Side-chain edits in a nanobody against a PTS EIIB domain

The target was a PTS EIIB type-3 domain-containing protein from Bacillota, of a family involved in bacterial sugar uptake. Its site was a largely helical surface of methionine, leucine, glycine and serine, interspersed with other residues.

Target sequence: MAQLKIALFCSGGMSSSLAGANMQKVFDKEGKDVQVDAYDLGMVDEVGDEVDVIMLAPQISWDYDAVKKSFPDKKVIKLTMQEFGSMSGQVLIDRLTKEGIEYE

Starting nanobody: EVQLLESGGGEVQPGGSLRLSCAASGFTVGRSVMSWYRQAPGKQREWVSTILMDYSIAYAESVKGRFTISRDNAKNTLYLQMSSLRAEDTAVYYCATMDLLSPGRDAEVKEYWGQGTLVTVKP

Predicted complex (target, then binder):
Amino acid sequence: MAQLKIALFCSGGMSSSLAGANMQKVFDKEGKDVQVDAYDLGMVDEVGDEVDVIMLAPQISWDYDAVKKSFPDKKVIKLTMQEFGSMSGQVLIDRLTKEGIEYE
Amino acid sequence: EVQLLESGGGEVQPGGSLRLSCAASGFTVGRSVMSWYRQAPGKQREWVSTILMDYSIAYAESVKGRFTISRDNAKNTLYLQMSSLRAEDTAVYYCATMDLLSPGRDAEVKEYWGQGTLVTVKP
């Protein structure tokens, strides 16, 4: 089974790196073959084709429709502030399940 | 040395208010992710609220509309203003932050917690 790759985009700062690291820790603890990396929004054109799931932090200016138009074959998720603000890896992973994304 | 010290807990009647404080040292509150958690007797610790560096704020659904998180960067202090308190709000309240210790692949996150301050809502 191919590794699931997730890119988490934020408008910068430690928040996206913390959220991504917390997701990665949960996947690793559960033995799931998922890679989560965090990026500044400016990297979306360079990274979007290399991942399976694009997760957008709620503070960024790009909306779901614009990103989905650019990457129509990718799963695009815009997080709510409640989902992102908790910094919980499990809350973010639960959003993947809600969207029907399967892994491992 | 990162330290977090909560204060302001106590006993309060239902419907009452309390203001919790978290004095921080060893880091800058305004450049950190700052959170409140709580743990009721016999229950797992639950997330209450977070304030981000850009002042974005999130609340757990159970406290939304009743609790207000804030910070005072000049005093390096985080606050939780609690109102309309209910018996189910009885818990030890903890201030917390996270730090990214190493960048790159296999980034490490270290969590820092205060000692907690007890809030008791009496019937």

Residues are numbered sequentially along each chain, not by an antibody scheme. At the start, the binder's Val33 in CDR1 and Met98 and Val109 in CDR3 gathered around target Leu18. CDR2 and framework Trp47 covered target Met81, Gln82, Phe84, Gly85 and Ser86. All structures and effects on binding described here were computed by a predictive model, not measured.

The first mutant changed valine 109 to lysine, replacing a CDR3 side chain that rested against target Leu18. With lysine in place, predicted binding fell, and the starting design remained the incumbent, the best so far. The mutant could not be placed reliably, but a long, charged side chain probably made a poor partner for leucine.

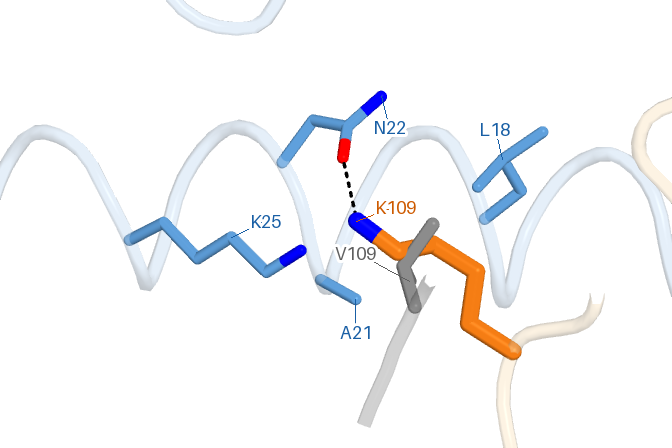
Valine 109 to lysine beside target Leu18, Ala21, Asn22 and Lys25, with the old side chain gray, the new one orange and target residues blue. In every panel, a dashed line is a polar contact in that particular model; the text counts only contacts that most of the models share.

Methionine 53 to glutamate altered a CDR2 residue that lay against target Met14. Against the incumbent, it won on predicted binding and was carried forward. Glu53 fitted against target Gly13, Met14 and Ser15, hydrogen bonding to the backbone of the latter two and to the serine side chain. Binder Val33 also gained contact with Ser15. Here a target loop runs into a helix, and the exposed backbone amides typical of such junctions likely suited a carboxylate.

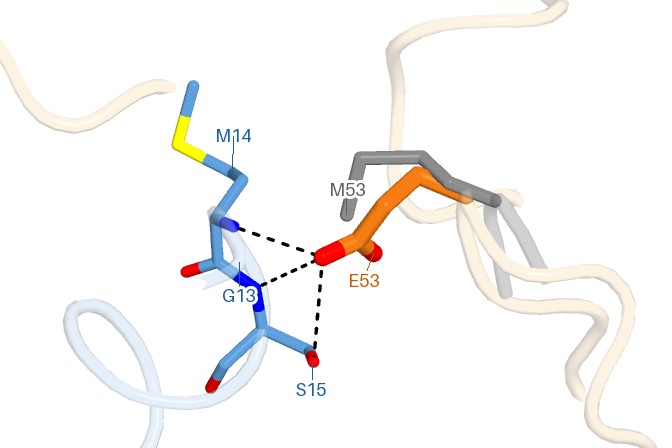
Methionine 53 to glutamate beside target Gly13, Met14 and Ser15.

Alanine 107 to methionine lengthened a CDR3 residue that grazed target Ala21 and Lys25. The takeaway was that predicted binding held steady, so alanine stayed. Methionine found no lasting contact, suggesting that its extra nonpolar surface went unused.

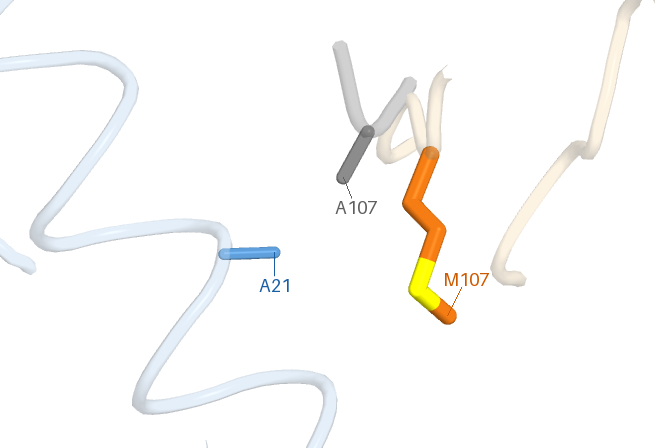
Alanine 107 to methionine beside target Ala21.

Isoleucine 57 to threonine changed a CDR2 residue that only brushed target Met81. By prediction, it probably left the nanobody binding just as tightly, and it was not kept. Threonine made the same glancing contact, apparently too slight for polarity to matter.

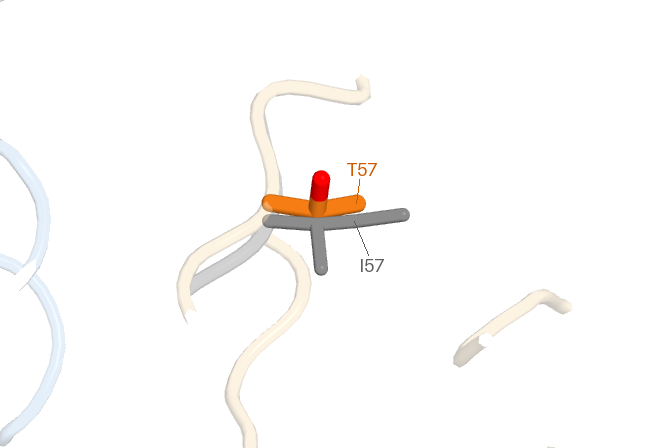
Isoleucine 57 to threonine, with no target residue near enough to draw.

Tyrosine 59 to glutamine removed a CDR2 ring at the fringe of target Gln82. Placed in the incumbent, it left computed binding where it was and was set aside. Glutamine skimmed the same residue, so the ring seemed to contribute little.

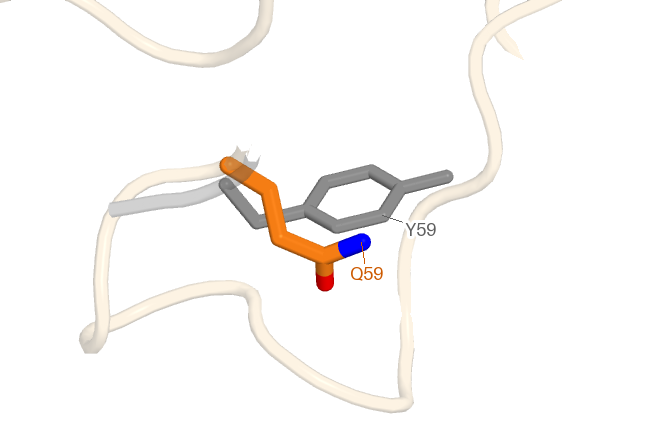
Tyrosine 59 to glutamine, with no target residue in drawing range.

Valine 109 to glutamate put an acid where CDR3 now met target Leu18 and Lys25. With this edit, predicted binding dropped, and valine was retained. Glu109 formed a salt bridge with Lys25 but lost Leu18, while binder Met98 lost target Met87. The ion pair apparently could not repay the missing nonpolar packing.

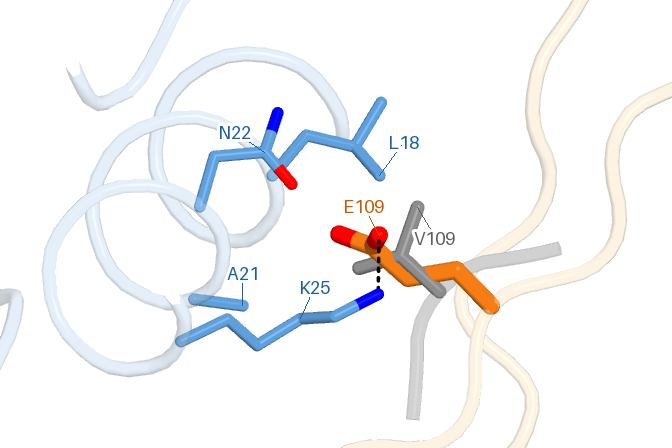
Valine 109 to glutamate beside target Leu18, Ala21, Asn22 and Lys25.

Serine 56 to alanine took the hydroxyl from a CDR2 residue touching target Met81. It likely tied with the incumbent on modelled binding and was not adopted. Alanine preserved the contact, which suggested that the hydroxyl was dispensable.

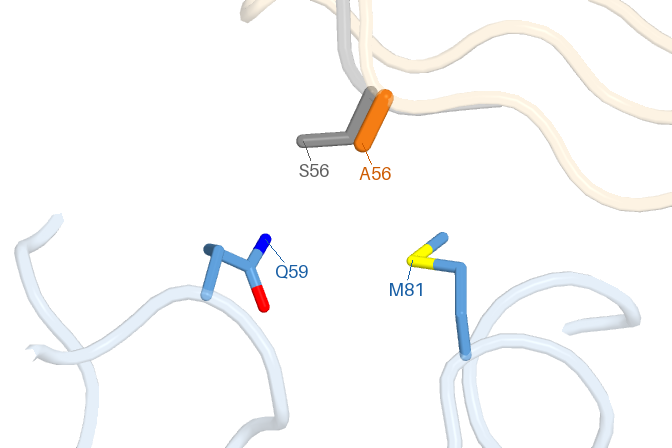
Serine 56 to alanine beside target Gln59 and Met81.

Arginine 105 to asparagine shortened a CDR3 residue that touched target Gln24, formed a salt bridge with Asp28 and hydrogen bonded to Gln35. The computed verdict was that binding held steady, and arginine stayed. Asparagine kept no stable contact, so those peripheral interactions were probably worth little.

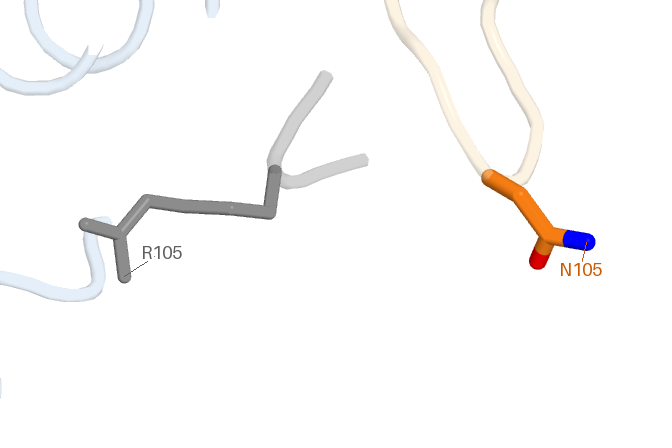
Arginine 105 to asparagine, with the old binder laid onto the new pose and no target residue near enough to draw.

Threonine 50 to glutamate replaced a CDR2 residue that sat against target Gly85 and hydrogen bonded to its backbone. The prediction was that the nanobody probably bound far less tightly, and the edit was rejected. No dependable pose emerged. Glycine lets a partner approach closely, which may have left no room for a longer side chain.

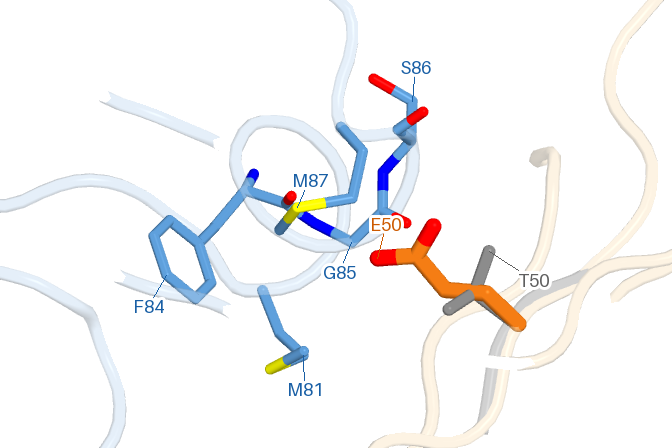
Threonine 50 to glutamate, laid onto the earlier design's pose, beside target Met81, Phe84, Gly85, Ser86 and Met87.

Valine 109 to tyrosine brought an aromatic ring to the CDR3 contact with target Leu18 and Lys25. Placed in the incumbent, it shifted predicted binding sharply for the worse and was discarded. The complex could not be modelled with confidence. Together with the lysine and glutamate results, this suggested a need for a compact nonpolar residue.

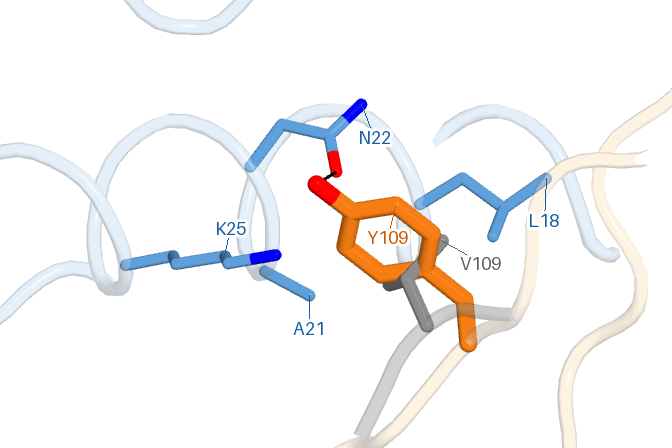
Valine 109 to tyrosine beside target Leu18, Ala21, Asn22 and Lys25.

Threonine 50 to arginine put a long, positive side chain where CDR2 hydrogen bonded to target Gly85. With arginine in place, predicted binding fell steeply, and threonine stayed. The mutant's placement was uncertain. Since both charges had fared badly, size or loss of the hydroxyl seemed a likelier cause than the sign of the charge.

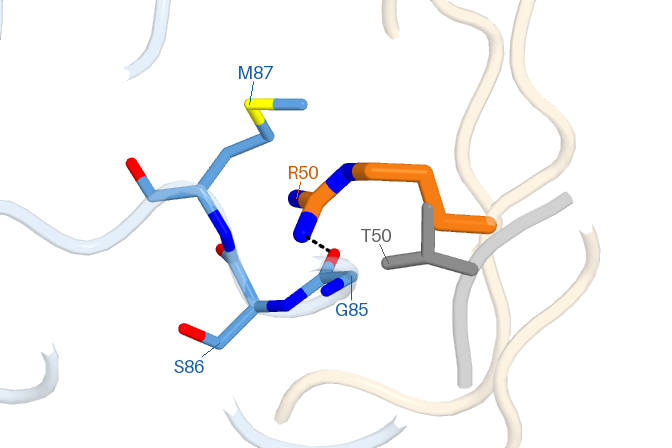
Threonine 50 to arginine beside target Gly85, Ser86 and Met87.

Aspartate 99 to isoleucine removed a CDR3 charge in faint contact with target Met14 and Leu18. Against the incumbent, it likely tied on computed binding and was not kept. Isoleucine only grazed Leu18, presumably burying too little surface to help.

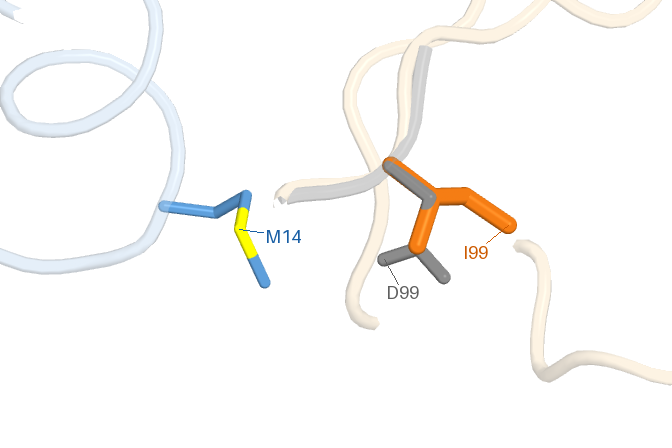
Aspartate 99 to isoleucine beside target Met14.

Aspartate 106 to histidine changed a CDR3 residue with no persistent target contact. The upshot was that predicted binding improved, and this mutant became the incumbent. Histidine had no regular partner either, so the contacts did not explain the gain.

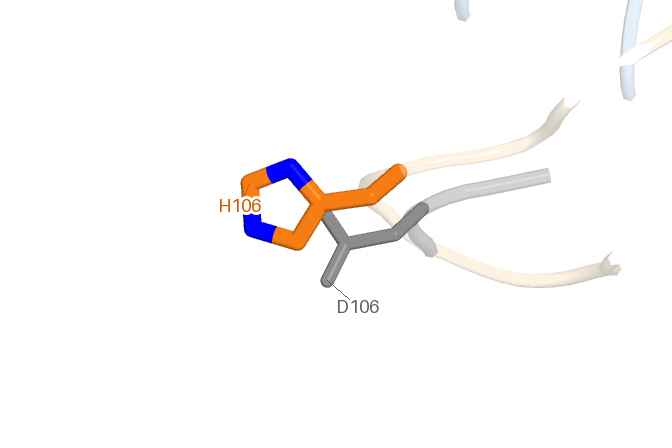
Aspartate 106 to histidine, with no target residue close enough to show.

Arginine 105 to asparagine was then tried beside the binder's new His106, where the arginine only skimmed target Gln3, Gln24, Asp28, Asp33, Val34 and Gln35. It probably left modelled binding just as tight, and the incumbent stood. Asn105 met target Asp37, binder Leu100 reached target Leu18 and binder His106 reached target Gln24, while binder Ala107 lost target Ala21. The loop seemed to trade contacts without net benefit.

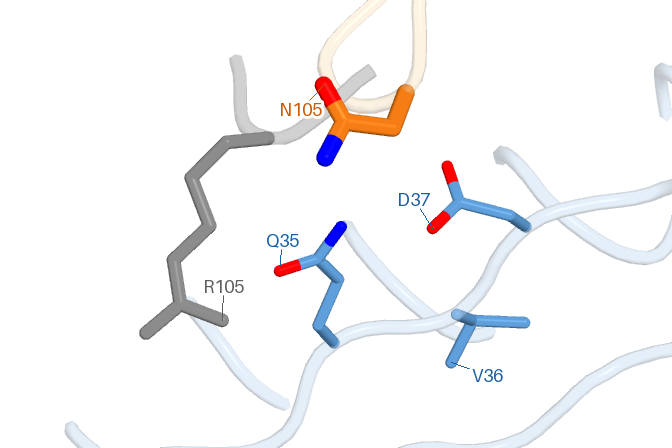
Arginine 105 to asparagine, with the old binder laid onto the new pose, beside target Gln35, Val36 and Asp37.

Tyrosine 55 to glycine removed a CDR2 side chain that had no settled contact with the target. Placed in the incumbent, it shifted predicted binding favorably and was carried forward. Glycine likewise made no lasting contact. Its backbone freedom may have eased the turn beside binder Glu53, though the contacts offered no explanation.

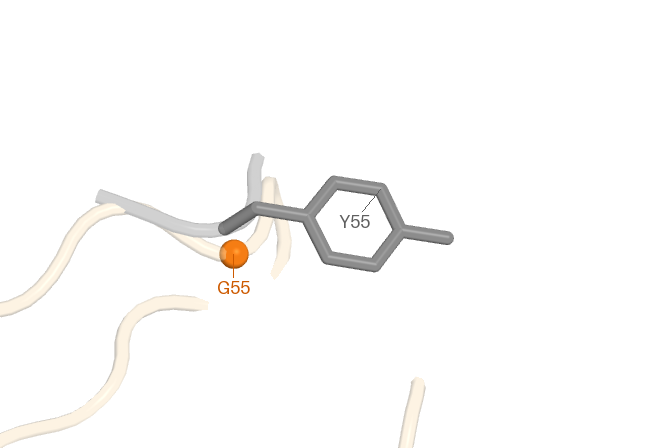
Tyrosine 55 to glycine, with no target residue near enough to draw.

Threonine 50 to glutamine set a neutral amide at the CDR2 contact with target Gly85. With glutamine in place, predicted binding fell greatly, and the edit was dropped. No trustworthy arrangement was found. Charge alone thus could not account for the losses here, pointing to threonine's small size and hydrogen bond as the likely requirements.

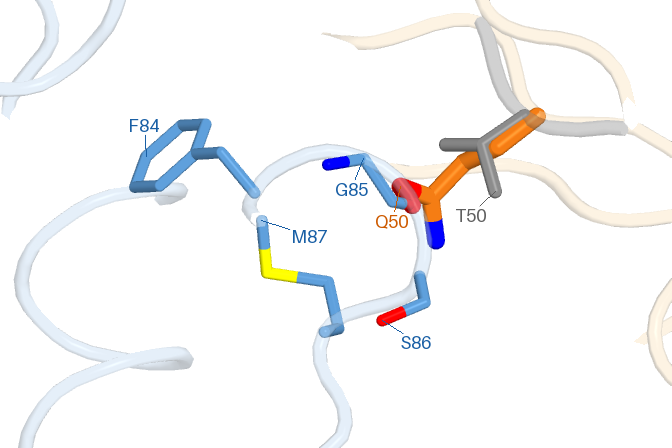
Threonine 50 to glutamine beside target Phe84, Gly85, Ser86 and Met87.

Serine 56 to valine placed a branched side chain where CDR2 touched target Met81. Against the incumbent, it likely lost on predicted binding, so serine remained. Valine still met Met81, leaving the loss unexplained by contacts. As alanine had been tolerated earlier, bulk or branching may have strained the loop.

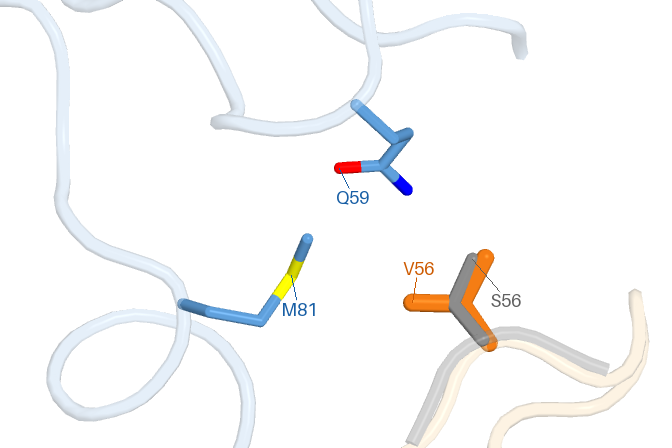
Serine 56 to valine beside target Gln59 and Met81.

The best design combined methionine 53 to glutamate, aspartate 106 to histidine and tyrosine 55 to glycine. Its predicted binding was far better than that of the start, and its interface was modelled with moderate confidence.

Final nanobody: EVQLLESGGGEVQPGGSLRLSCAASGFTVGRSVMSWYRQAPGKQREWVSTILEDGSIAYAESVKGRFTISRDNAKNTLYLQMSSLRAEDTAVYYCATMDLLSPGRHAEVKEYWGQGTLVTVKP

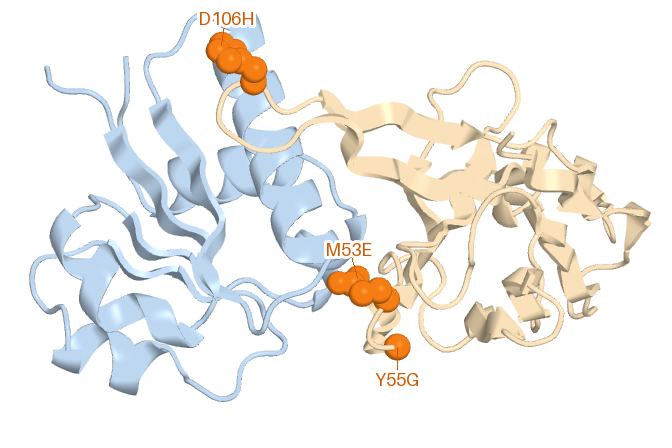
The whole final complex, with the target pale blue, the binder pale orange and side chains that differ from the start as orange spheres.

Against this target, the predictions favored a binder anchored in three places. Glu53 offered a carboxylate to the backbone of target Met14 and Ser15. Thr50 offered a small, hydrogen-bonding side chain to target Gly85, while binder Trp47, Leu52, Ser56 and Ala58 covered the surrounding surface from target Met81 to Ser86. The binder's nonpolar Val33, Met98 and Val109 clustered on target Leu18.

The predictions also favored glycine at binder position 55 and histidine at 106, for reasons the contacts did not reveal, and were indifferent to the edits tried at 57, 59, 99, 105 and 107. They argued against valine in place of a small residue at 56, against charged or bulky residues at 109, even with a salt bridge on offer, and strongly against longer side chains at 50, whatever their charge.